# A nanobody against a Comamonadaceae Sce7726 family protein

A loop tryptophan is the most distinctive residue of the site studied here, on a Sce7726 family protein from Comamonadaceae. The site spans helices and loops that carry both nonpolar and polar side chains.

Target sequence: MHKMSAPSITESDLRQAVRSRLLADATKSGGRLFEELGIEGGEARVDLALVDTQLSAFELKSDLDSFARMHNQIHAYNRVFDRVTLVTGPVYSEVSLALMPTWWGVWSAARRTNGTLGLRVLRKPKANPVQDRLSMAMLLWRAECIETLASHRGKLPPKRATKFELQEMLARELSVRTLREAVTSFLRKRQVGLLPPISLASDGSSDAVAFALNCLA

Starting nanobody (VHH) sequence: ELQLVESGGGLVQAGGSLTVSCAASGSTFSKSLMGWSRQAPGKERELVAEIVLRRATNYADTVKGRFTISRDNAKNTLYLQMNSLKPEDTAMYYCAAIVGYDVAGNRYTYWGQGTQVTVSG

Predicted starting complex, target first:
């Protein structure tokens, strides 16, 4: 139906449907949902992140969005998350299967006859083959980096180390698995309504944005 | 091995209209994200319009309401209809197709050779 189409599925429609499903999943797993979580020191944001024993990203592409400007976000998501899923409307779901990396999941959203938005899994995500330990460590606040390093080393890290230097130490010293355990643990227990600790590191602003959006849980 | 060949460029007076075409050969045309970009002398290449399947998904602000992107999958051809042309639209117009991302997220893009559009006036 090229000339006459069903009503477009907006970003807000997708977000509401995906949020509702992921909140239910988070409740069952003891996980936590983040919206607009800053990654890569604030150079990118993820639409929705489900954090349980894994880091799962969900990218929302409405019927009105462009795919061409997505390439930088694909690289950023690939460095951070264990699983990545693209959620689109029905018009773009088949194209998305052909375009996205084969390990990315794809969900299709469509309106039901009763007006609600249904989500269908077209492809489940697979394990990320290109995850980057520094990019994972950059999800942690300075105090969380200190706690993690102290636990790993059995002693406090240097008192004058910057947040970024601490994140580099984590990336060099911890395996992906150990780092995932630390990152998911801290993200799940961050307090609602509190601002992240002030940091002199370059990525402090993304922590503040992600913190404010966590209040949706 | 998607090949893209643009045609239909030329000289046109301001206020006039012109259609440029991009003929594609290869097995993935109907599923490609496709678009038109242009490059004026001394400027960087800019996105003009893009299309997924038969749905236009973006237009540059400078061409909205004047340009229309479309595709004919039976003919493997992408079109850009340009109306109310201005001297500022003078540029080399390029067809592009993004055919996918590999496991690392690297994008595979095919480009045509370009077709010159010159708007006098």
């Amino acid at each position: 139906m090229h000339k006459m189409s069903a009503p477009s599925i907006t970003e807000s429609d997708l977000r509401q449907a995906v949020r509702s499903r992921l909140l239910a999943d988070a409740t069952k797993s003891g996980g936590r949902l983040f919206e607009e979580l800053g990654i890569e020191g604030g150079e990118a944001r993820v639409d929705l992140a489900l954090v349980d024993t894994q880091l799962s990203a969900f990218e929302l592409k409405s019927d009105l969005d462009s795919f061409a400007r997505m390439h930088n976000q694909i690289h950023a998501y690939n460095r951070v998350f264990d699983r990545v899923t693209l959620v689109t409307g029905p018009v773009y779901s088949e194209v998305s299967l052909a375009l996205m990396p084969t390990w990315w999941g794809v969900w299709s959203a469509a309106r039901r006859t009763n007006g609600t938005l249904g989500l269908r899994v077209l492809r489940k995500p697979k394990a990320n083959p290109v995850q980057d330990r520094l990019s994972m460590a950059m999800l942690l606040w300075r105090a969380e980096c200190i706690e993690t390093l102290a636990s790993h080393r059995g002693k406090l890290p240097p008192k004058r180390a910057t947040k970024f230097e601490l994140q580099e130490m984590l990336a060099r010293e911890l395996s992906v698995r150990t780092l995932r355990e630390a990152v998911t643990s801290f993200l799940r227990k961050r307090q609602v309504g509190l601002l992240p600790p002030i940091s002199l590191a370059s990525d402090g602003s993304s922590d503040a944005v992600a913190f404010a959006l966590n209040c949706l849980a | 091995e998607l090949q893209l060949v643009e045609s239909g460029g030329g000289l046109v007076q301001a206020g006039g209209s012109l259609t440029v075409s991009c003929a594609a050969s290869g097995s993935t045309f109907s599923k490609s994200l496709m678009g038109w970009s242009r490059q004026a002398p001394g400027k960087e290449r800019e996105l003009v319009a893009e299309i997924v399947l038969r749905r236009a998904t973006n237009y540059a602000d400078t061409v909205k309401g004047r340009f229309t992107i479309s595709r004919d999958n039976a003919k493997n051809t992408l079109y850009l209809q340009m109306n109310s042309l201005k001297p500022e639209d003078t540029a080399m117009y390029y067809c592009a197709a993004i055919v996918g991302y590999d496991v690392a997220g690297n994008r595979y893009t095919y480009w045509g050779q370009g077709t010159q559009v010159t708007v006098s006036g």

Every structure, and every gain, loss or tie in binding, is computed rather than measured. Residues are numbered sequentially along each chain, not by an antibody scheme. Each round makes one or more changes to the parent, the best binder up to that point.

In the starting model, the binder's CDR2 loop sets Val52, Leu53, Arg55 and Thr57 against a target helix bearing Val91, Tyr92 and Val95. In CDR3, Tyr101 rests on target His71, Ile74, Met100 and Pro101, and shares a backbone-to-backbone hydrogen bond with target Leu99. The backbones of binder Val103, Ala104 and Gly105 hydrogen-bond to target Trp103, Asn78 and His75, respectively.

## CDR1 and CDR2 around target Phe67, Tyr92 and Leu99

If L33M is introduced into CDR1, predicted binding stays about the same, and the parent is retained. Leu33 only grazes target Phe67 and Leu99, whereas the longer methionine settles against Phe67. The cost of ordering a flexible side chain may cancel the benefit of that contact.

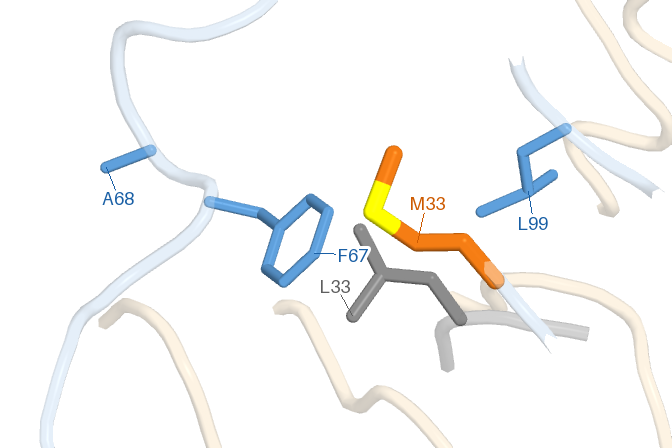
L33M, with the old side chain in gray, the new one in orange, and target Phe67, Ala68 and Leu99 in blue. The close-ups each come from a single predicted structure, whose polar contacts are dashed; the text goes by what most predictions agree on, which may be fewer bonds.

The T57Q variant is predicted to bind more strongly than the parent and replaces it. Threonine lies against target Tyr92, while glutamine reaches target Ser66 and hydrogen-bonds to the backbone of Phe67. Binder Arg55 also gains a hydrogen bond to Tyr92. The longer amide side chain appears well suited to the polar backbone of this target loop.

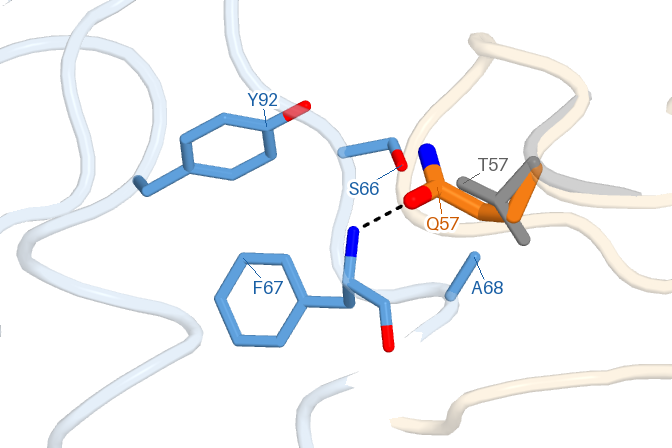
T57Q with target Ser66, Phe67, Ala68 and Tyr92, the old binder superposed on the new pose.

For predicted binding, L33I is beneficial, and it is carried forward. A marginal contact with target Leu99 becomes steady packing. Isoleucine branches closer to the backbone than leucine or methionine, which may hold its nonpolar surface where Leu99 can meet it.

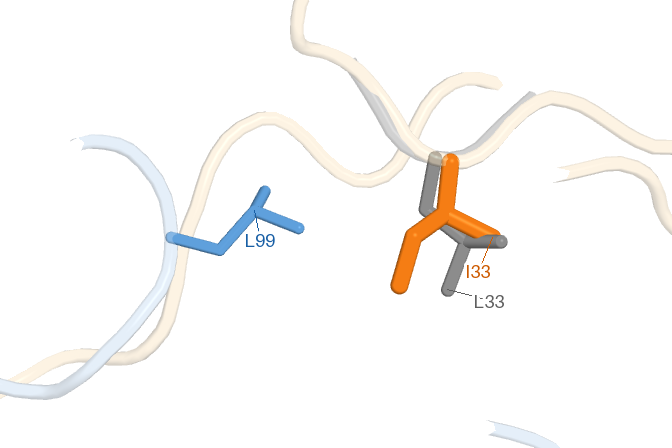
L33I beside target Leu99.

With R55V, the complex is expected to form less readily, so arginine stays. In the current parent, Arg55 hydrogen-bonds to the backbone of target Asp63, whereas valine makes no lasting contact. The loss probably reflects a side chain that is short and has no hydrogen-bond donor.

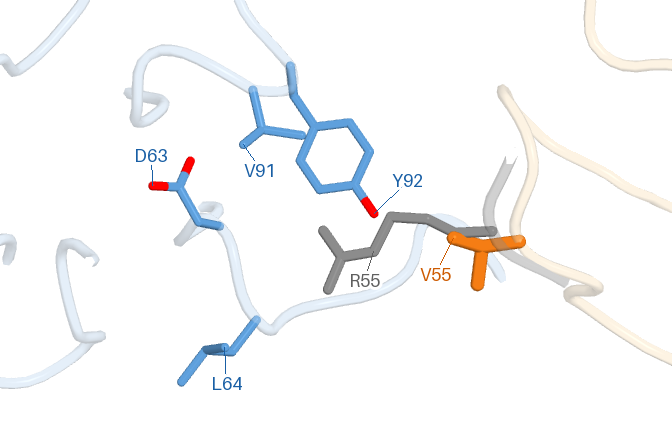
R55V with target Asp63, Leu64, Val91 and Tyr92.

The next round evaluates V52L with R54E, and the result is a tighter predicted binder that becomes the parent. Leu52 keeps valine's contacts with target Phe67, Tyr92 and Val95 and extends to Leu99. Position 54 has no stable contact as either arginine or glutamate. Fuller coverage of the hydrophobic patch is the likely explanation, although neither change is tested alone.

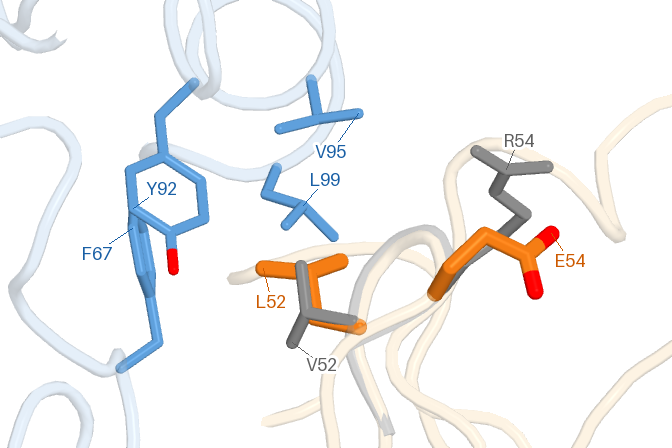
V52L and R54E with target Phe67, Tyr92, Val95 and Leu99.

## The target histidines and the hydrophobic patch

If D102Y and N106T enter CDR3 together, predicted binding weakens sharply, and both are discarded. In the parent, Asp102 just brushes target Pro101, and Asn106 does the same with target His75. The variant cannot be placed reliably on the target. Such light contacts do not explain so large a loss; one or both residues may instead support the shape of the loop.

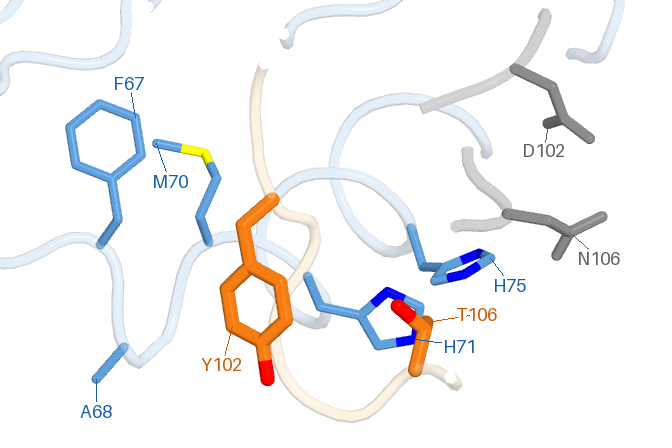
D102Y and N106T superposed on the earlier pose, with target Phe67, Ala68, Met70, His71 and His75.

The R107K variant is modelled as equivalent to the parent and is not adopted. Arginine both leans on target His71 and hydrogen-bonds to it, while lysine keeps only the packing. That hydrogen bond therefore seems to add little.

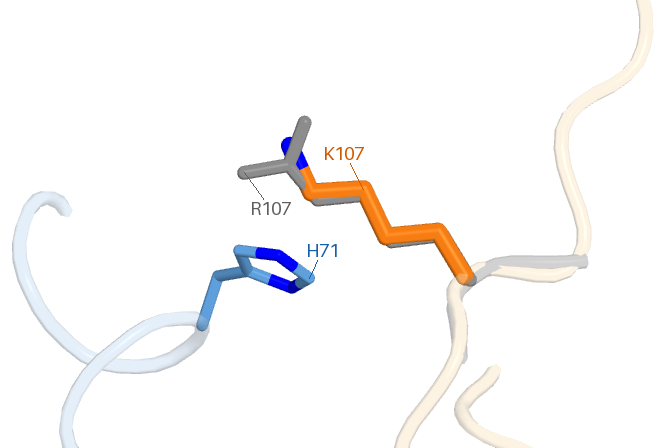
R107K beside target His71.

For computed binding, L52R with L53D is strongly detrimental, and the parent stands. The two leucines together cover target Phe67, Val91, Tyr92, Val95 and Leu99, and the variant yields no trustworthy binding geometry. Burying charged groups on this largely nonpolar surface would strip them of water with little compensation, though the share of each change is unknown.

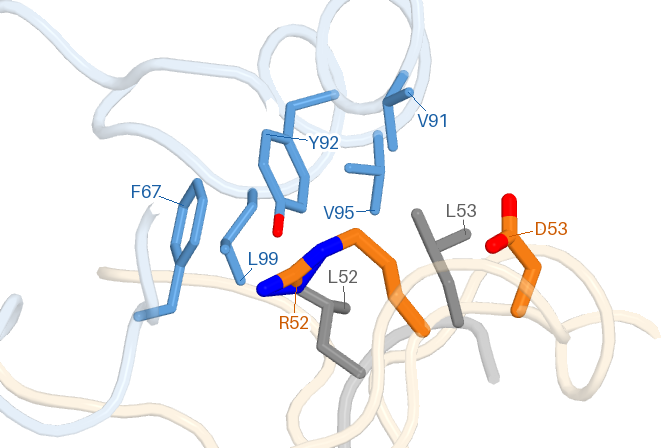
L52R and L53D with target Phe67, Val91, Tyr92, Val95 and Leu99.

With I98V and R107K, the complex is predicted to form about as readily as before, leaving the parent in place. Binder residue 98 only skims target Leu99 in either form, so trimming a carbon apparently costs little. Lys107 again keeps the packing on target His71 without the hydrogen bond.

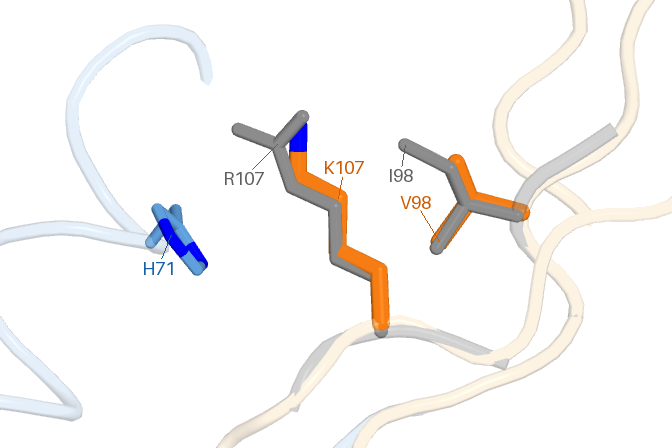
I98V and R107K, with target His71.

Pairing L52M with G105D gives a much looser predicted binder, which is set aside. Met52 touches the same target residues as leucine. Asp105, however, loses glycine's backbone hydrogen bond to target His75 and retains only a faint contact. Binder Val103 also stops packing against target Trp103, although binder Tyr101 gains packing with target Leu99. The contacts point toward position 105, but this round cannot separate the two changes.

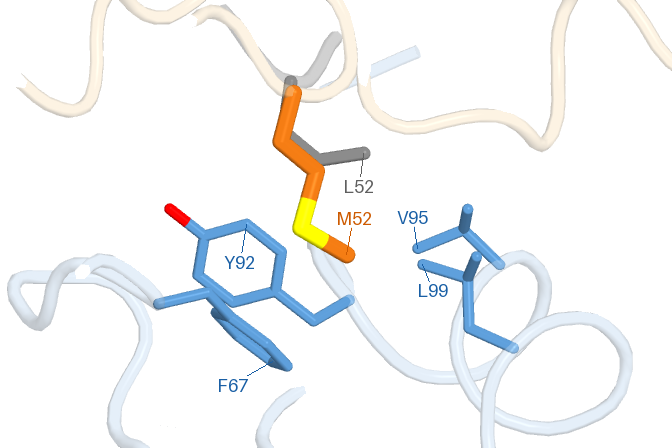
L52M with target Phe67, Tyr92, Val95 and Leu99.

If G105A is introduced alone, predicted binding weakens, and glycine is kept. Alanine loses the backbone bond and sits only loosely by target His71 and His75. Binder Val103 gives up both its hydrogen bond and its packing with target Trp103, and binder Tyr101 leaves target Pro101. New contacts from binder Glu50, Arg55 and Tyr101 to target Ala68, Val91 and Phe67, respectively, do not compensate. Since even a methyl group disturbs the interface, this position probably needs glycine's small size or backbone freedom.

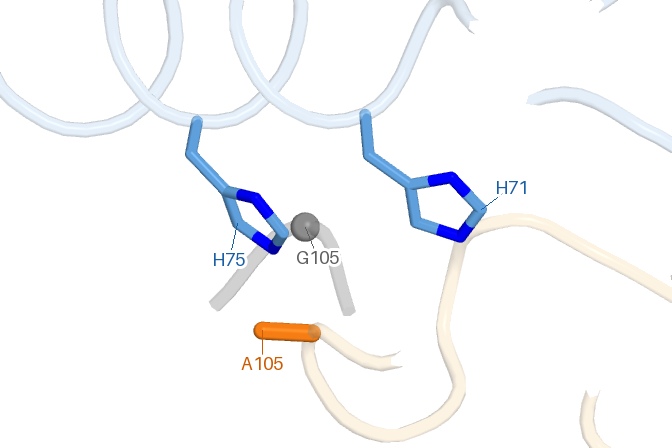
G105A with target His71 and His75, the old binder superposed on the new pose.

## Rim and center of the CDR2 and CDR3 footprint

The T109I variant matches the parent in predicted binding and is not taken forward. Neither side chain makes a persistent contact with the target, so the added hydrophobic surface presumably has no partner.

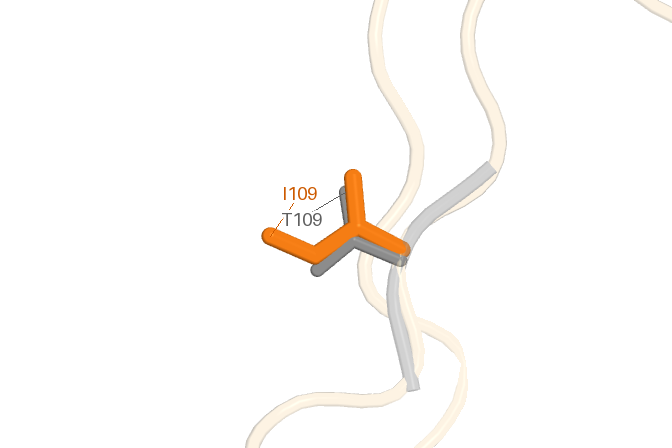
T109I, with no target residue near enough to be drawn.

For modelled binding, A56P is neutral, and alanine remains. Neither residue engages the target steadily, though neighboring binder Arg55 gains packing against target Val91. CDR2 seems to accept proline's restricted backbone without profiting from it.

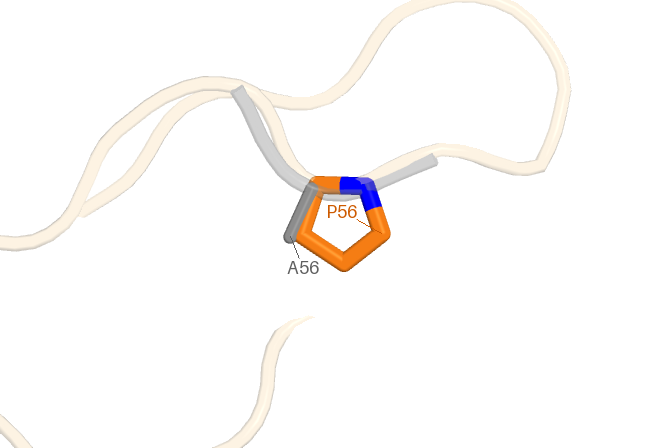
A56P, with no target residue within drawing distance.

With L52Y and Y101Q, the complex is expected to form far less readily, and both changes are dropped. No dependable pose emerges, so only the parent's contacts offer an explanation. Tyrosine may be too bulky for the patch that Leu52 fills, and glutamine lacks the ring that Tyr101 spreads across target His71, Ile74, Met100 and Pro101. Either change, or both, could be responsible.

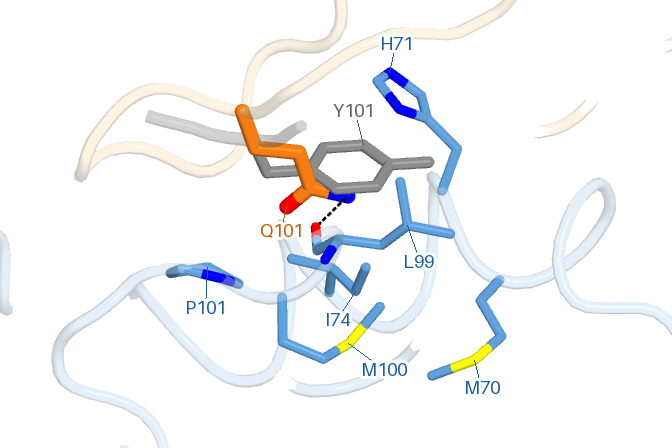
Y101Q with target Met70, His71, Ile74, Leu99, Met100 and Pro101.

Combining I33L, V103A and R107K gives a binder predicted to be about as tight as the parent, which is retained. Leu33 slips back to a glancing contact with target Leu99, and Lys107 lacks the hydrogen bond to target His71. Ala103 loses packing on target Trp103 but preserves the backbone bond, perhaps the more important interaction. The contacts do not explain why undoing the earlier gain at position 33 carries no evident cost here.

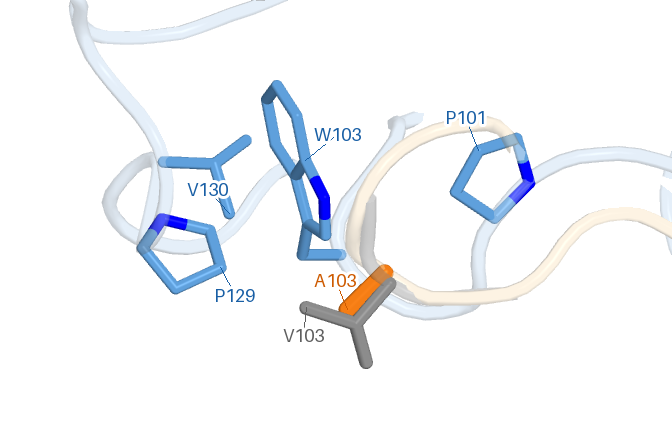
V103A with target Pro101, Trp103, Pro129 and Val130.

If Q57M, I98V and Y108N are introduced together, predicted binding improves, and all three are kept. Met57 exchanges glutamine's contact with target Ser66 and its bond to the Phe67 backbone for packing against Phe67 and Ala68. Val98 still scarcely reaches target Leu99, and position 108 has no steady contact before or after. Nonpolar packing at position 57 is a plausible source of the gain, but no variant isolates it.

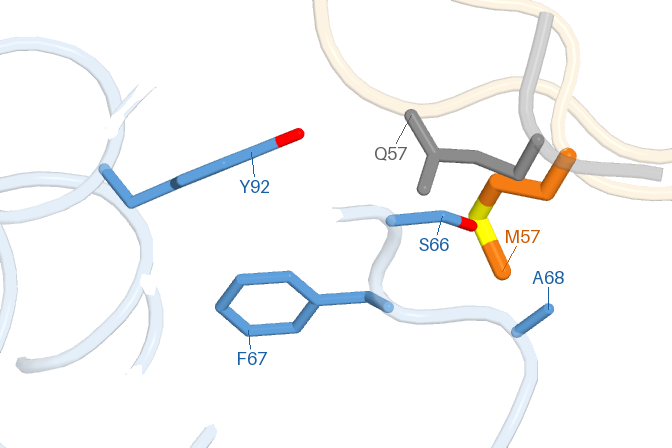
Q57M with target Ser66, Phe67, Ala68 and Tyr92.

## The interface as a whole

The best design carries L33I, V52L, R54E, T57M, I98V and Y108N. It is predicted to bind far better than the starting nanobody, and its interface is modelled with confidence.

Final sequence: ELQLVESGGGLVQAGGSLTVSCAASGSTFSKSIMGWSRQAPGKERELVAEILLERAMNYADTVKGRFTISRDNAKNTLYLQMNSLKPEDTAMYYCAAVVGYDVAGNRNTYWGQGTQVTVSG

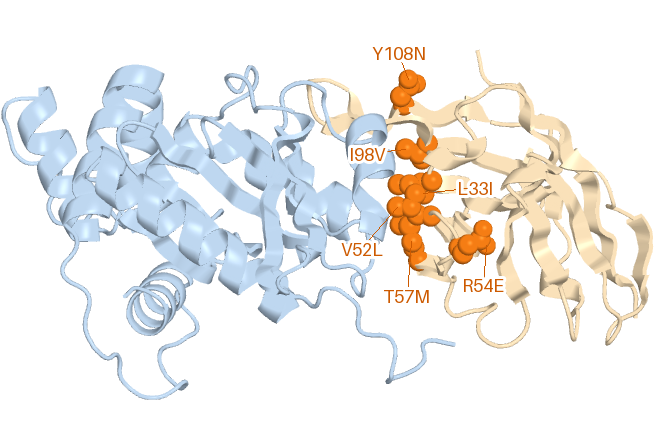
The final complex, with the target in pale blue, the binder in pale orange and the side chains that differ from the start as orange spheres.

The predictions favor a binder that covers target Phe67, Ala68, Val91, Tyr92, Val95 and Leu99 with medium-sized nonpolar side chains, here Ile33, Leu52, Leu53 and Met57, with binder Lys31 adding packing on target Val95 and Ala98. They also favor a long hydrogen-bond donor at binder position 55, where arginine finally bonds to target Tyr92 and the backbones of Asp63 and Asp65.

In CDR3, the favored arrangement keeps aromatic Tyr101 and the backbone bonds from Val103 and Gly105 to target Trp103 and His75. Binder positions 56, 98, 107 and 109 appear to tolerate the substitutions tried. The predictions argue against a side chain at 105 or a short nonpolar one at 55. On the evidence of paired changes only, they also disfavor charges at 52 and 53, tyrosine at 52 with loss of the ring at 101, and replacing Asp102 and Asn106 with tyrosine and threonine.